The target is a Dabb family protein from Propionibacteriales.

Target sequence: MSMLAGPRVRHTVVFALRHPAGSAEEASFLEALATLAEIDGVEELQVAREVSPKNEYTHAVAMEFADEQAYRTYDADPRHQGFVTERWDAEVSAFLEVDTVALEG

Starting nanobody, numbered sequentially along the chain: EVQLVESGGGLVQAGESLRLSCAASGSTFEIKNMGWYRQPPGKQREGVAAITDGDDEYYAESVKGRFAISKANAKNTVYLQMNSLRPEDTAVYYCKVRTRSALYWGQGTQVTVSS

Folding the sequences together gives this model.
Amino acid sequence: MSMLAGPRVRHTVVFALRHPAGSAEEASFLEALATLAEIDGVEELQVAREVSPKNEYTHAVAMEFADEQAYRTYDADPRHQGFVTERWDAEVSAFLEVDTVALEG
Amino acid sequence: EVQLVESGGGLVQAGESLRLSCAASGSTFEIKNMGWYRQPPGKQREGVAAITDGDDEYYAESVKGRFAISKANAKNTVYLQMNSLRPEDTAVYYCKVRTRSALYWGQGTQVTVSS
Repeated sequence: MSMLAGPRVRHTVVFALRHPAGSAEEASFLEALATLAEIDGVEELQVAREVSPKNEYTHAVAMEFADEQAYRTYDADPRHQGFVTERWDAEVSAFLEVDTVALEG
Repeated sequence: EVQLVESGGGLVQAGESLRLSCAASGSTFEIKNMGWYRQPPGKQREGVAAITDGDDEYYAESVKGRFAISKANAKNTVYLQMNSLRPEDTAVYYCKVRTRSALYWGQGTQVTVSS
């Protein structure tokens, strides 16, 4: 698939929340984050707990896009931008974004 | 690190305009997103507008058609043109910059719209 249409993009963000673990506010944030899967072009969205003792992040979100154009379309989508401005920017205390394409060879 | 300097706030009457500016300095080559937030009296901070490094713009529904975000890439400066101001636009306005690994906030500038 990726060899025919250009490289597939995997977008991953590890993050921590200002909300206490187990709080209603944490659950609400994670539910809203999961709705990004409804945006056209988003594939394989997964929200997960970060469990490594070697960092301070508590969660991860990962999703994939067929190519860079699909990723840029998602980035500009009003539902994504609305989530960023209304939830992410207020509620996330730390994060690291890692965007990757497969190494071929 | 990124440092933010905001300007342009003040007191105006309903229907008038203001233009906010926010200049970013420091490690600015990592900036992916710039935007404006506001905190009305007694309420939580809310997003107003954002612009990506690809020049895509987002606006809160309450300001669409009245506010316009823009940037000057050579100056690492984001602007918010606020037209047709209403008393409910009264708030402290904050500049926000996002990199791949951090959010940076300005100290805020007061905008007061009298009826």

Every structure and binding effect here comes from computation rather than measurement.

## Mutant 1: L103N

If I introduce L103N, does predicted binding go down?

Result: Yes, it drops. In the incumbent, so far the starting design, CDR3's Leu103 rests against the target's Asp89 and Phe95. With asparagine, the binder cannot be placed reliably. A polar amide probably makes a poor substitute for leucine's hydrocarbon surface.

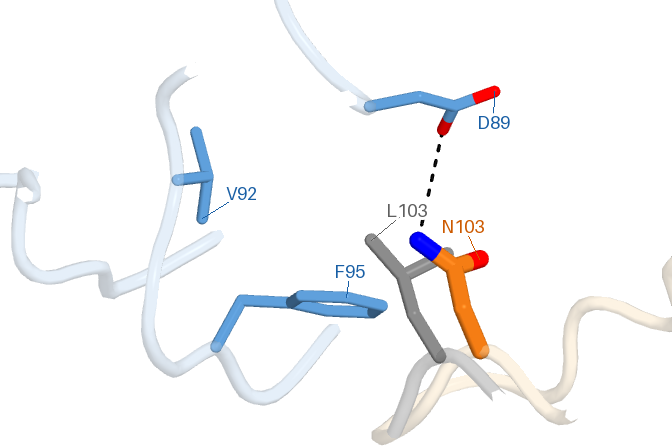
L103N (old side chain gray, new orange) with target residues Asp89, Val92 and Phe95 (blue). Here and below, any dashes link polar atoms that lie close in one sampled model; a bond that most other predictions lack is treated as absent in the text.

## Mutant 2: R100Q

How does R100Q stack up against the incumbent on predicted binding?

Result: Behind it. The binder's Arg100, in CDR3, forms a backbone-to-backbone hydrogen bond with the target's Glu97. Glutamine could do the same, yet its binding geometry is uncertain. Perhaps positive charge matters near this acidic stretch.

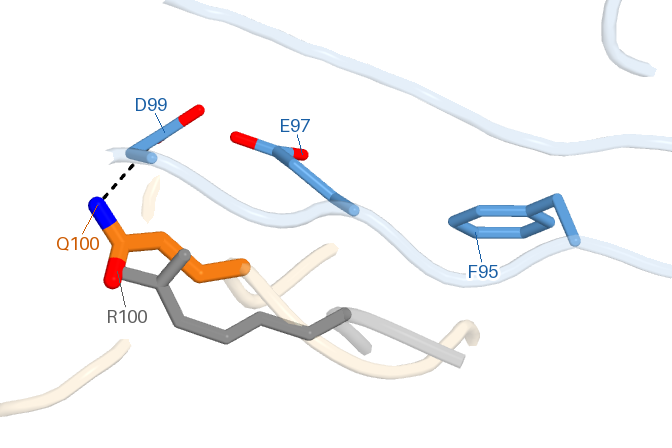
R100Q with target Phe95, Glu97 and Asp99.

## Mutant 3: Y58F

Is Y58F expected to strengthen binding?

Result: No, it should get weaker. CDR2's Tyr58 lies against Gln81, Gly82 and Thr85 on a target helix and hydrogen-bonds to its Glu86. Phenylalanine yields no dependable arrangement, plausibly because it loses the hydroxyl and offers nothing in exchange.

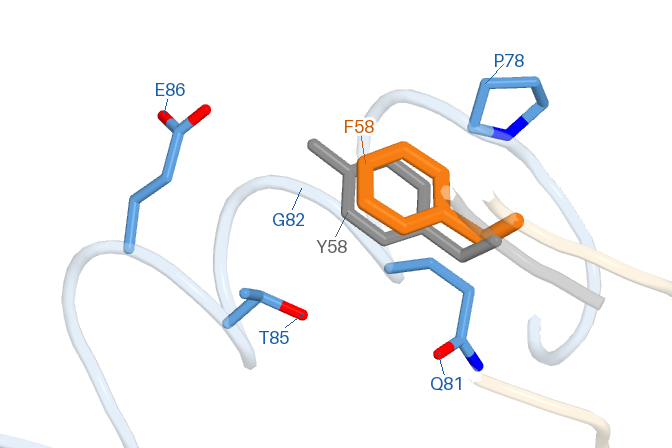
Y58F with target Gln81, Gly82, Thr85 and Glu86.

## Mutant 4: D56G/Y58W

If D56G/Y58W were built, would it be expected to outbind the incumbent?

Result: Most likely, yes, and it becomes the incumbent. In CDR2, Asp56 leaned on the target's Ala76, whereas glycine only grazes Ala76 and Gln81. Trp58 still covers the target's Gln81, Gly82 and Thr85, without the Glu86 hydrogen bond. A broader ring may compensate, or shedding the aspartate may help; the two effects cannot be separated.

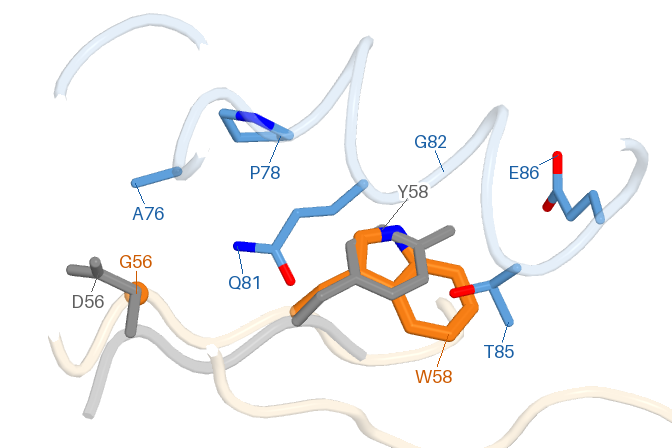
D56G/Y58W with target Ala76, Gln81, Gly82, Thr85 and Glu86.

## Mutant 5: A102V

Relative to the incumbent, is A102V predicted to bind more tightly or more loosely?

Result: Neither, so alanine stays. Both side chains at this CDR3 position merely brush the target's Phe95. The binder's neighboring Ser101 settles against target Leu96, with no evident benefit.

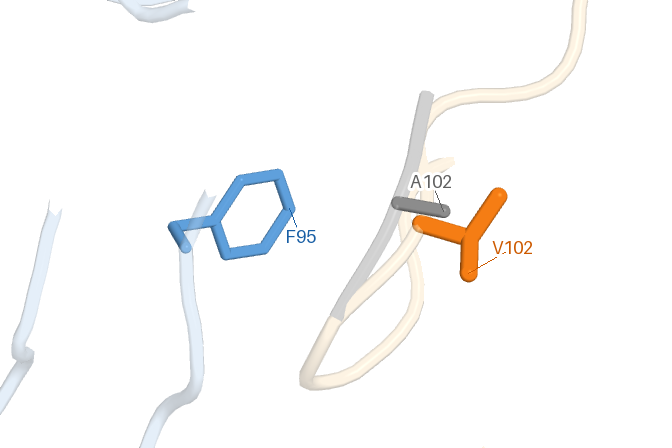
A102V with target Phe95.

## Mutant 6: L103Y

Does L103Y improve or worsen modelled binding?

Result: Worsens it. The incumbent's Leu103 sits against target Asp89. Tyrosine keeps that contact, reaches the target's Phe95 and hydrogen-bonds to its Trp88. The extra contacts do not explain the decline, though fitting a bulky ring may carry a cost.

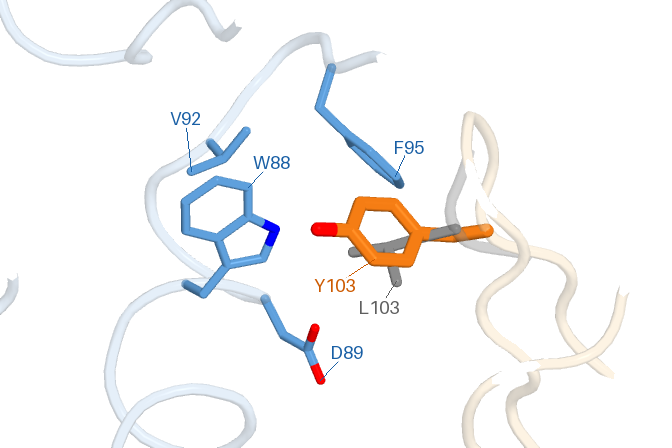
L103Y with target Trp88, Asp89 and Phe95.

## Mutant 7: A102G

If I introduce A102G, does predicted binding fall?

Result: Yes, it falls. Glycine skims the target's Phe95 just as alanine does, so contacts offer no explanation. Since valine is tolerated here, glycine may simply leave CDR3 too flexible.

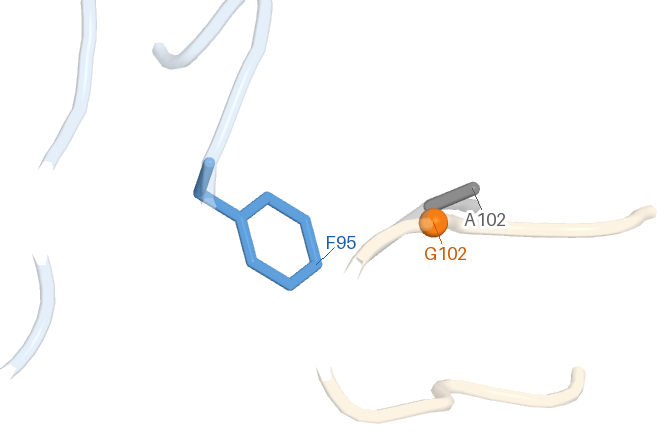
A102G with target Phe95.

## Mutant 8: L103F

How does L103F compare with the incumbent on computed binding?

Result: It trails. Phenylalanine adds the target's Trp88 and Phe95 to leucine's contact with Asp89. With asparagine and both aromatics losing, this spot seems to prefer a medium-sized aliphatic side chain.

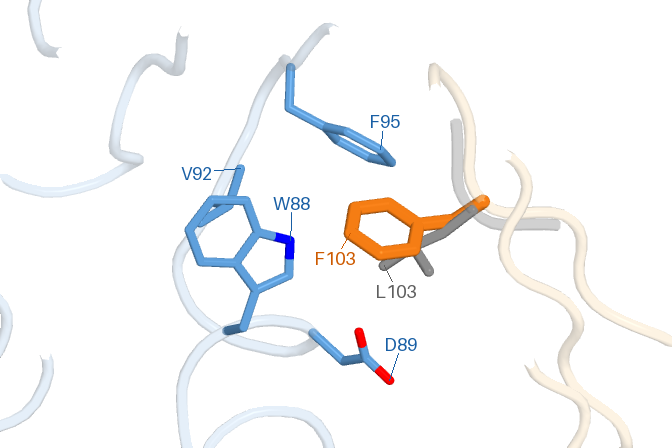
L103F with target Trp88, Asp89 and Phe95.

## Mutant 9: G56L

Does G56L strengthen predicted binding?

Result: No, it gets much weaker. The binder's Gly56 lightly touches target Ala76 and Gln81, while the leucine mutant has no trustworthy placement. Leucine may crowd the target or disturb a CDR2 shape that glycine permits.

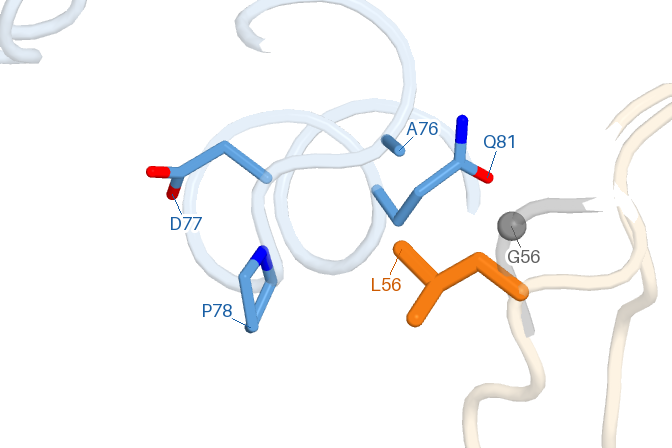
G56L with target Ala76, Asp77, Pro78 and Gln81.

## Mutant 10: R98Y

Would R98Y, once built, be expected to beat the incumbent at binding?

Result: Probably not; it would fall far short. CDR3's Arg98 lies against the target's Phe95 and forms a salt bridge with its Glu97. Tyrosine cannot supply that charge, a likely reason the complex is no longer predicted with confidence.

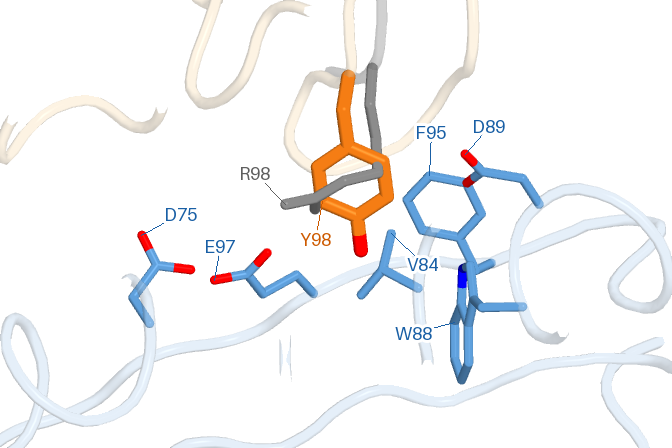
R98Y with target Val84, Trp88, Phe95 and Glu97.

## Mutant 11: E57N

Is E57N a tighter or looser predicted binder than the incumbent?

Result: Neither, and glutamate stays. CDR2's Glu57 only just reaches target Gln81, and asparagine makes no lasting contact. There seems to be little here to lose.

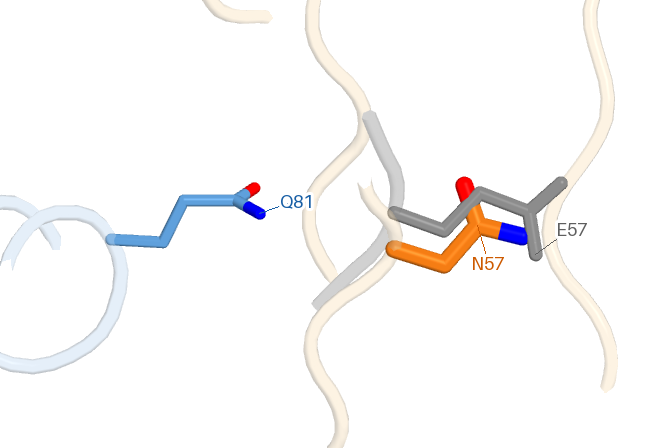
E57N with target Gln81.

## Mutant 12: T52S/S101P

Should we expect T52S/S101P to improve or worsen binding?

Result: Worsen it, by a lot. CDR2's Thr52 grazes the target's Asp75 and Gln81, and CDR3's Ser101 grazes its Phe95 and Leu96. The double mutant cannot be positioned reliably. Proline could distort the backbone beside the binder's Arg100, but this pairing cannot assign blame.

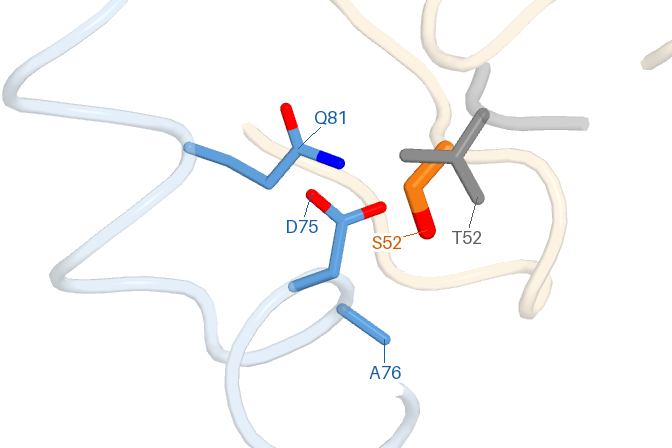
T52S with target Asp75, Ala76 and Gln81.

## Mutant 13: D53Q/E57H

If I introduce D53Q/E57H, does modelled binding go down?

Result: No, it holds steady, and the incumbent stands. In CDR2, Gln53 removes the like-charge encounter between Asp53 and target Asp75, while His57 gives up a faint touch on target Gln81. Neither new residue engages the target consistently.

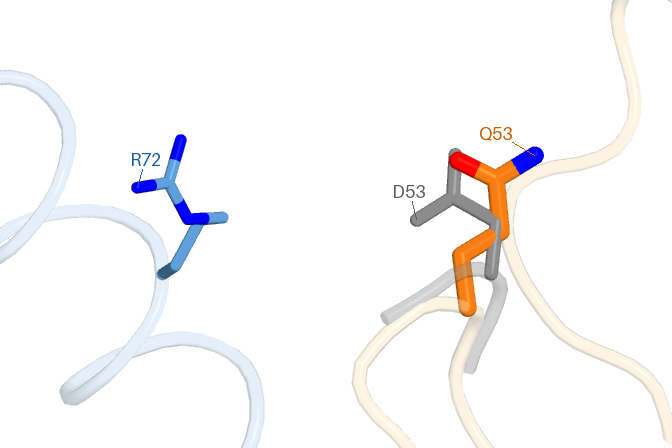
D53Q with target Arg72.

## Mutant 14: G54S

Where does G54S stand against the incumbent on predicted binding?

Result: Ahead of it, so G54S is carried forward. CDR2's Gly54 hardly reaches the target's Arg72. Serine nestles against that arginine and hydrogen-bonds to target Asp75. A small hydroxyl donor appears well matched to this carboxylate.

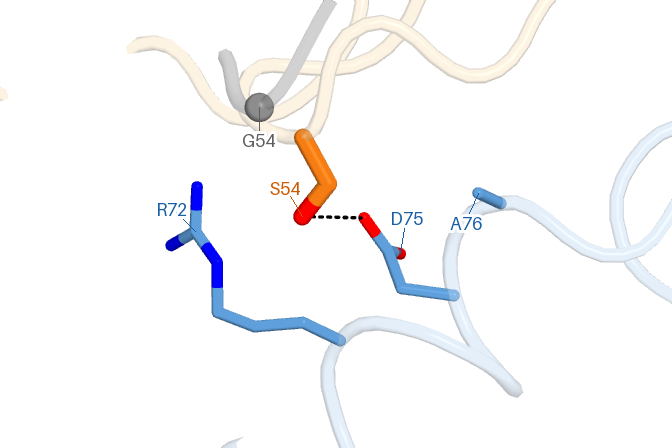
G54S with target Arg72, Asp75 and Ala76.

## Mutant 15: G56T

Is G56T predicted to strengthen binding?

Result: No, it weakens sharply. Threonine meets target Ala76 more fully than glycine does, but the binder's Ser54 loses its hydrogen bond to target Asp75, and Thr52 no longer nestles against that residue. As with leucine, added bulk may push CDR2 out of position.

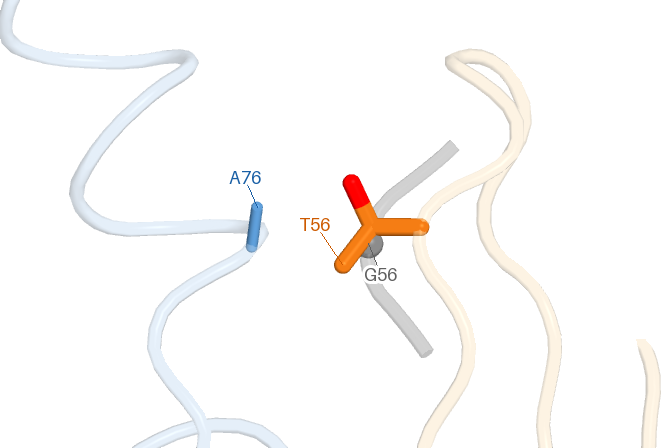
G56T with target Ala76.

## Mutant 16: T52S

If T52S alone were built, would it be expected to outbind the incumbent?

Result: Most likely, yes, and it takes over. The incumbent's Thr52 hydrogen-bonds to target Asp75 and presses against Asp75 and Gln81. Serine keeps just the hydrogen bond, while the binder's Ser54 gains close contact and a backbone hydrogen bond with Asp75. Binder Asp53 no longer sits near that like charge, although Trp58 loses touch with target Pro78.

Dropping a methyl group probably lets the loop seat better. This points to proline as the trouble in T52S/S101P, though that mutant also lacked Ser54.

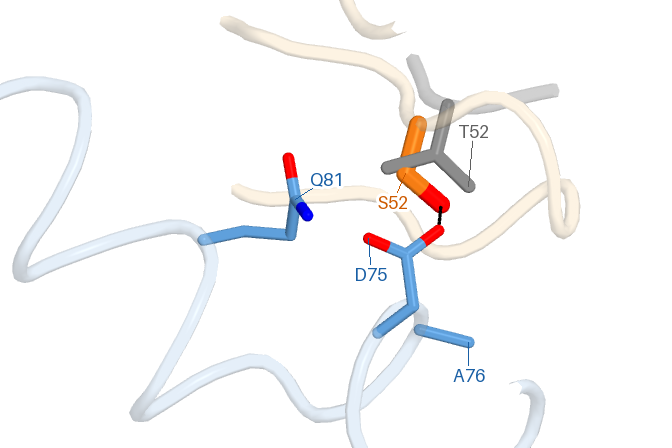
T52S with target Asp75, Ala76 and Gln81.

## Mutant 17: S54L

Relative to the incumbent, is S54L modelled as tighter or looser?

Result: Looser. Leucine still lies against the target's Arg72 and Asp75, but serine's hydrogen bonds to Asp75 disappear, and the binder's Arg98 loses contact with target Val84. Filling this space apparently matters less than offering a polar partner.

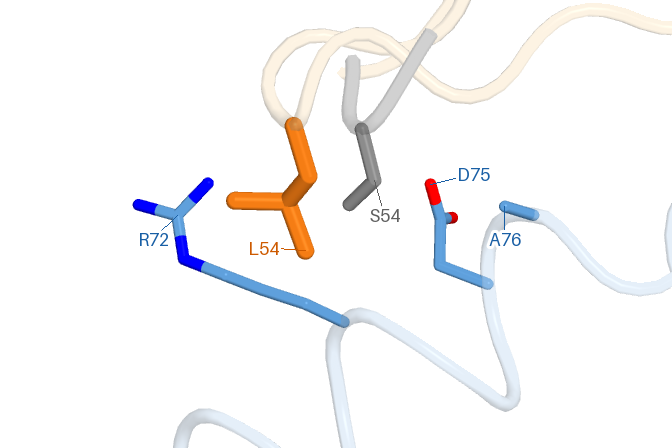
S54L with target Arg72, Asp75 and Ala76.

## What the target wants

The best design carries T52S/G54S/D56G/Y58W, all in CDR2. It is predicted to bind far better than the start, with moderate confidence in the interface.

Final sequence: EVQLVESGGGLVQAGESLRLSCAASGSTFEIKNMGWYRQPPGKQREGVAAISDSDGEWYAESVKGRFAISKANAKNTVYLQMNSLRPEDTAVYYCKVRTRSALYWGQGTQVTVSS

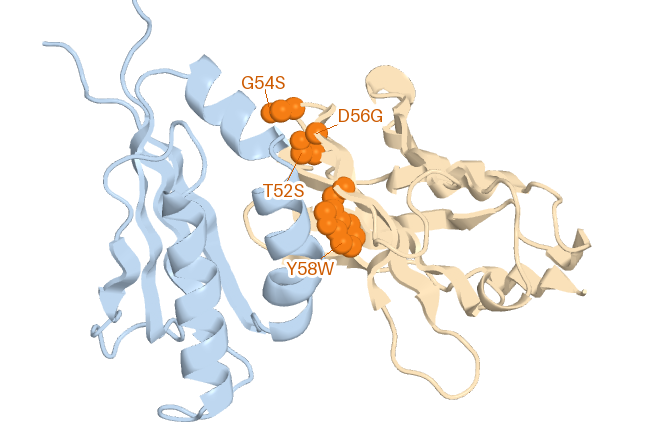
The final complex, with the target pale blue, the binder pale orange and changed side chains as orange spheres.

Along the target's helices, the predictions favor a compact CDR2: small hydroxyl side chains at binder positions 52 and 54 to hydrogen-bond with target Asp75, and glycine at 56 paired with tryptophan at 58, whose ring spans target Gln81, Gly82, Thr85 and Glu86.

In CDR3, they favor arginine at 98 for the salt bridge to target Glu97, arginine at 100, whose backbone bonds to the same residue, and leucine at 103 against target Asp89. Binder Lys32 and Lys96 form salt bridges to target Glu97 and Asp89, respectively, while Asn33 hydrogen-bonds to target Gln81, and Tyr37 to target Thr85 and Asp89. These supporting residues were never varied.

Binder positions 53 and 57 look tolerant, and 102 accepts valine. The predictions argue against bulk at 56, leucine at 54, phenylalanine at 58, uncharged replacements at 98 or 100, glycine at 102, asparagine or aromatics at 103 and, tentatively, proline at 101.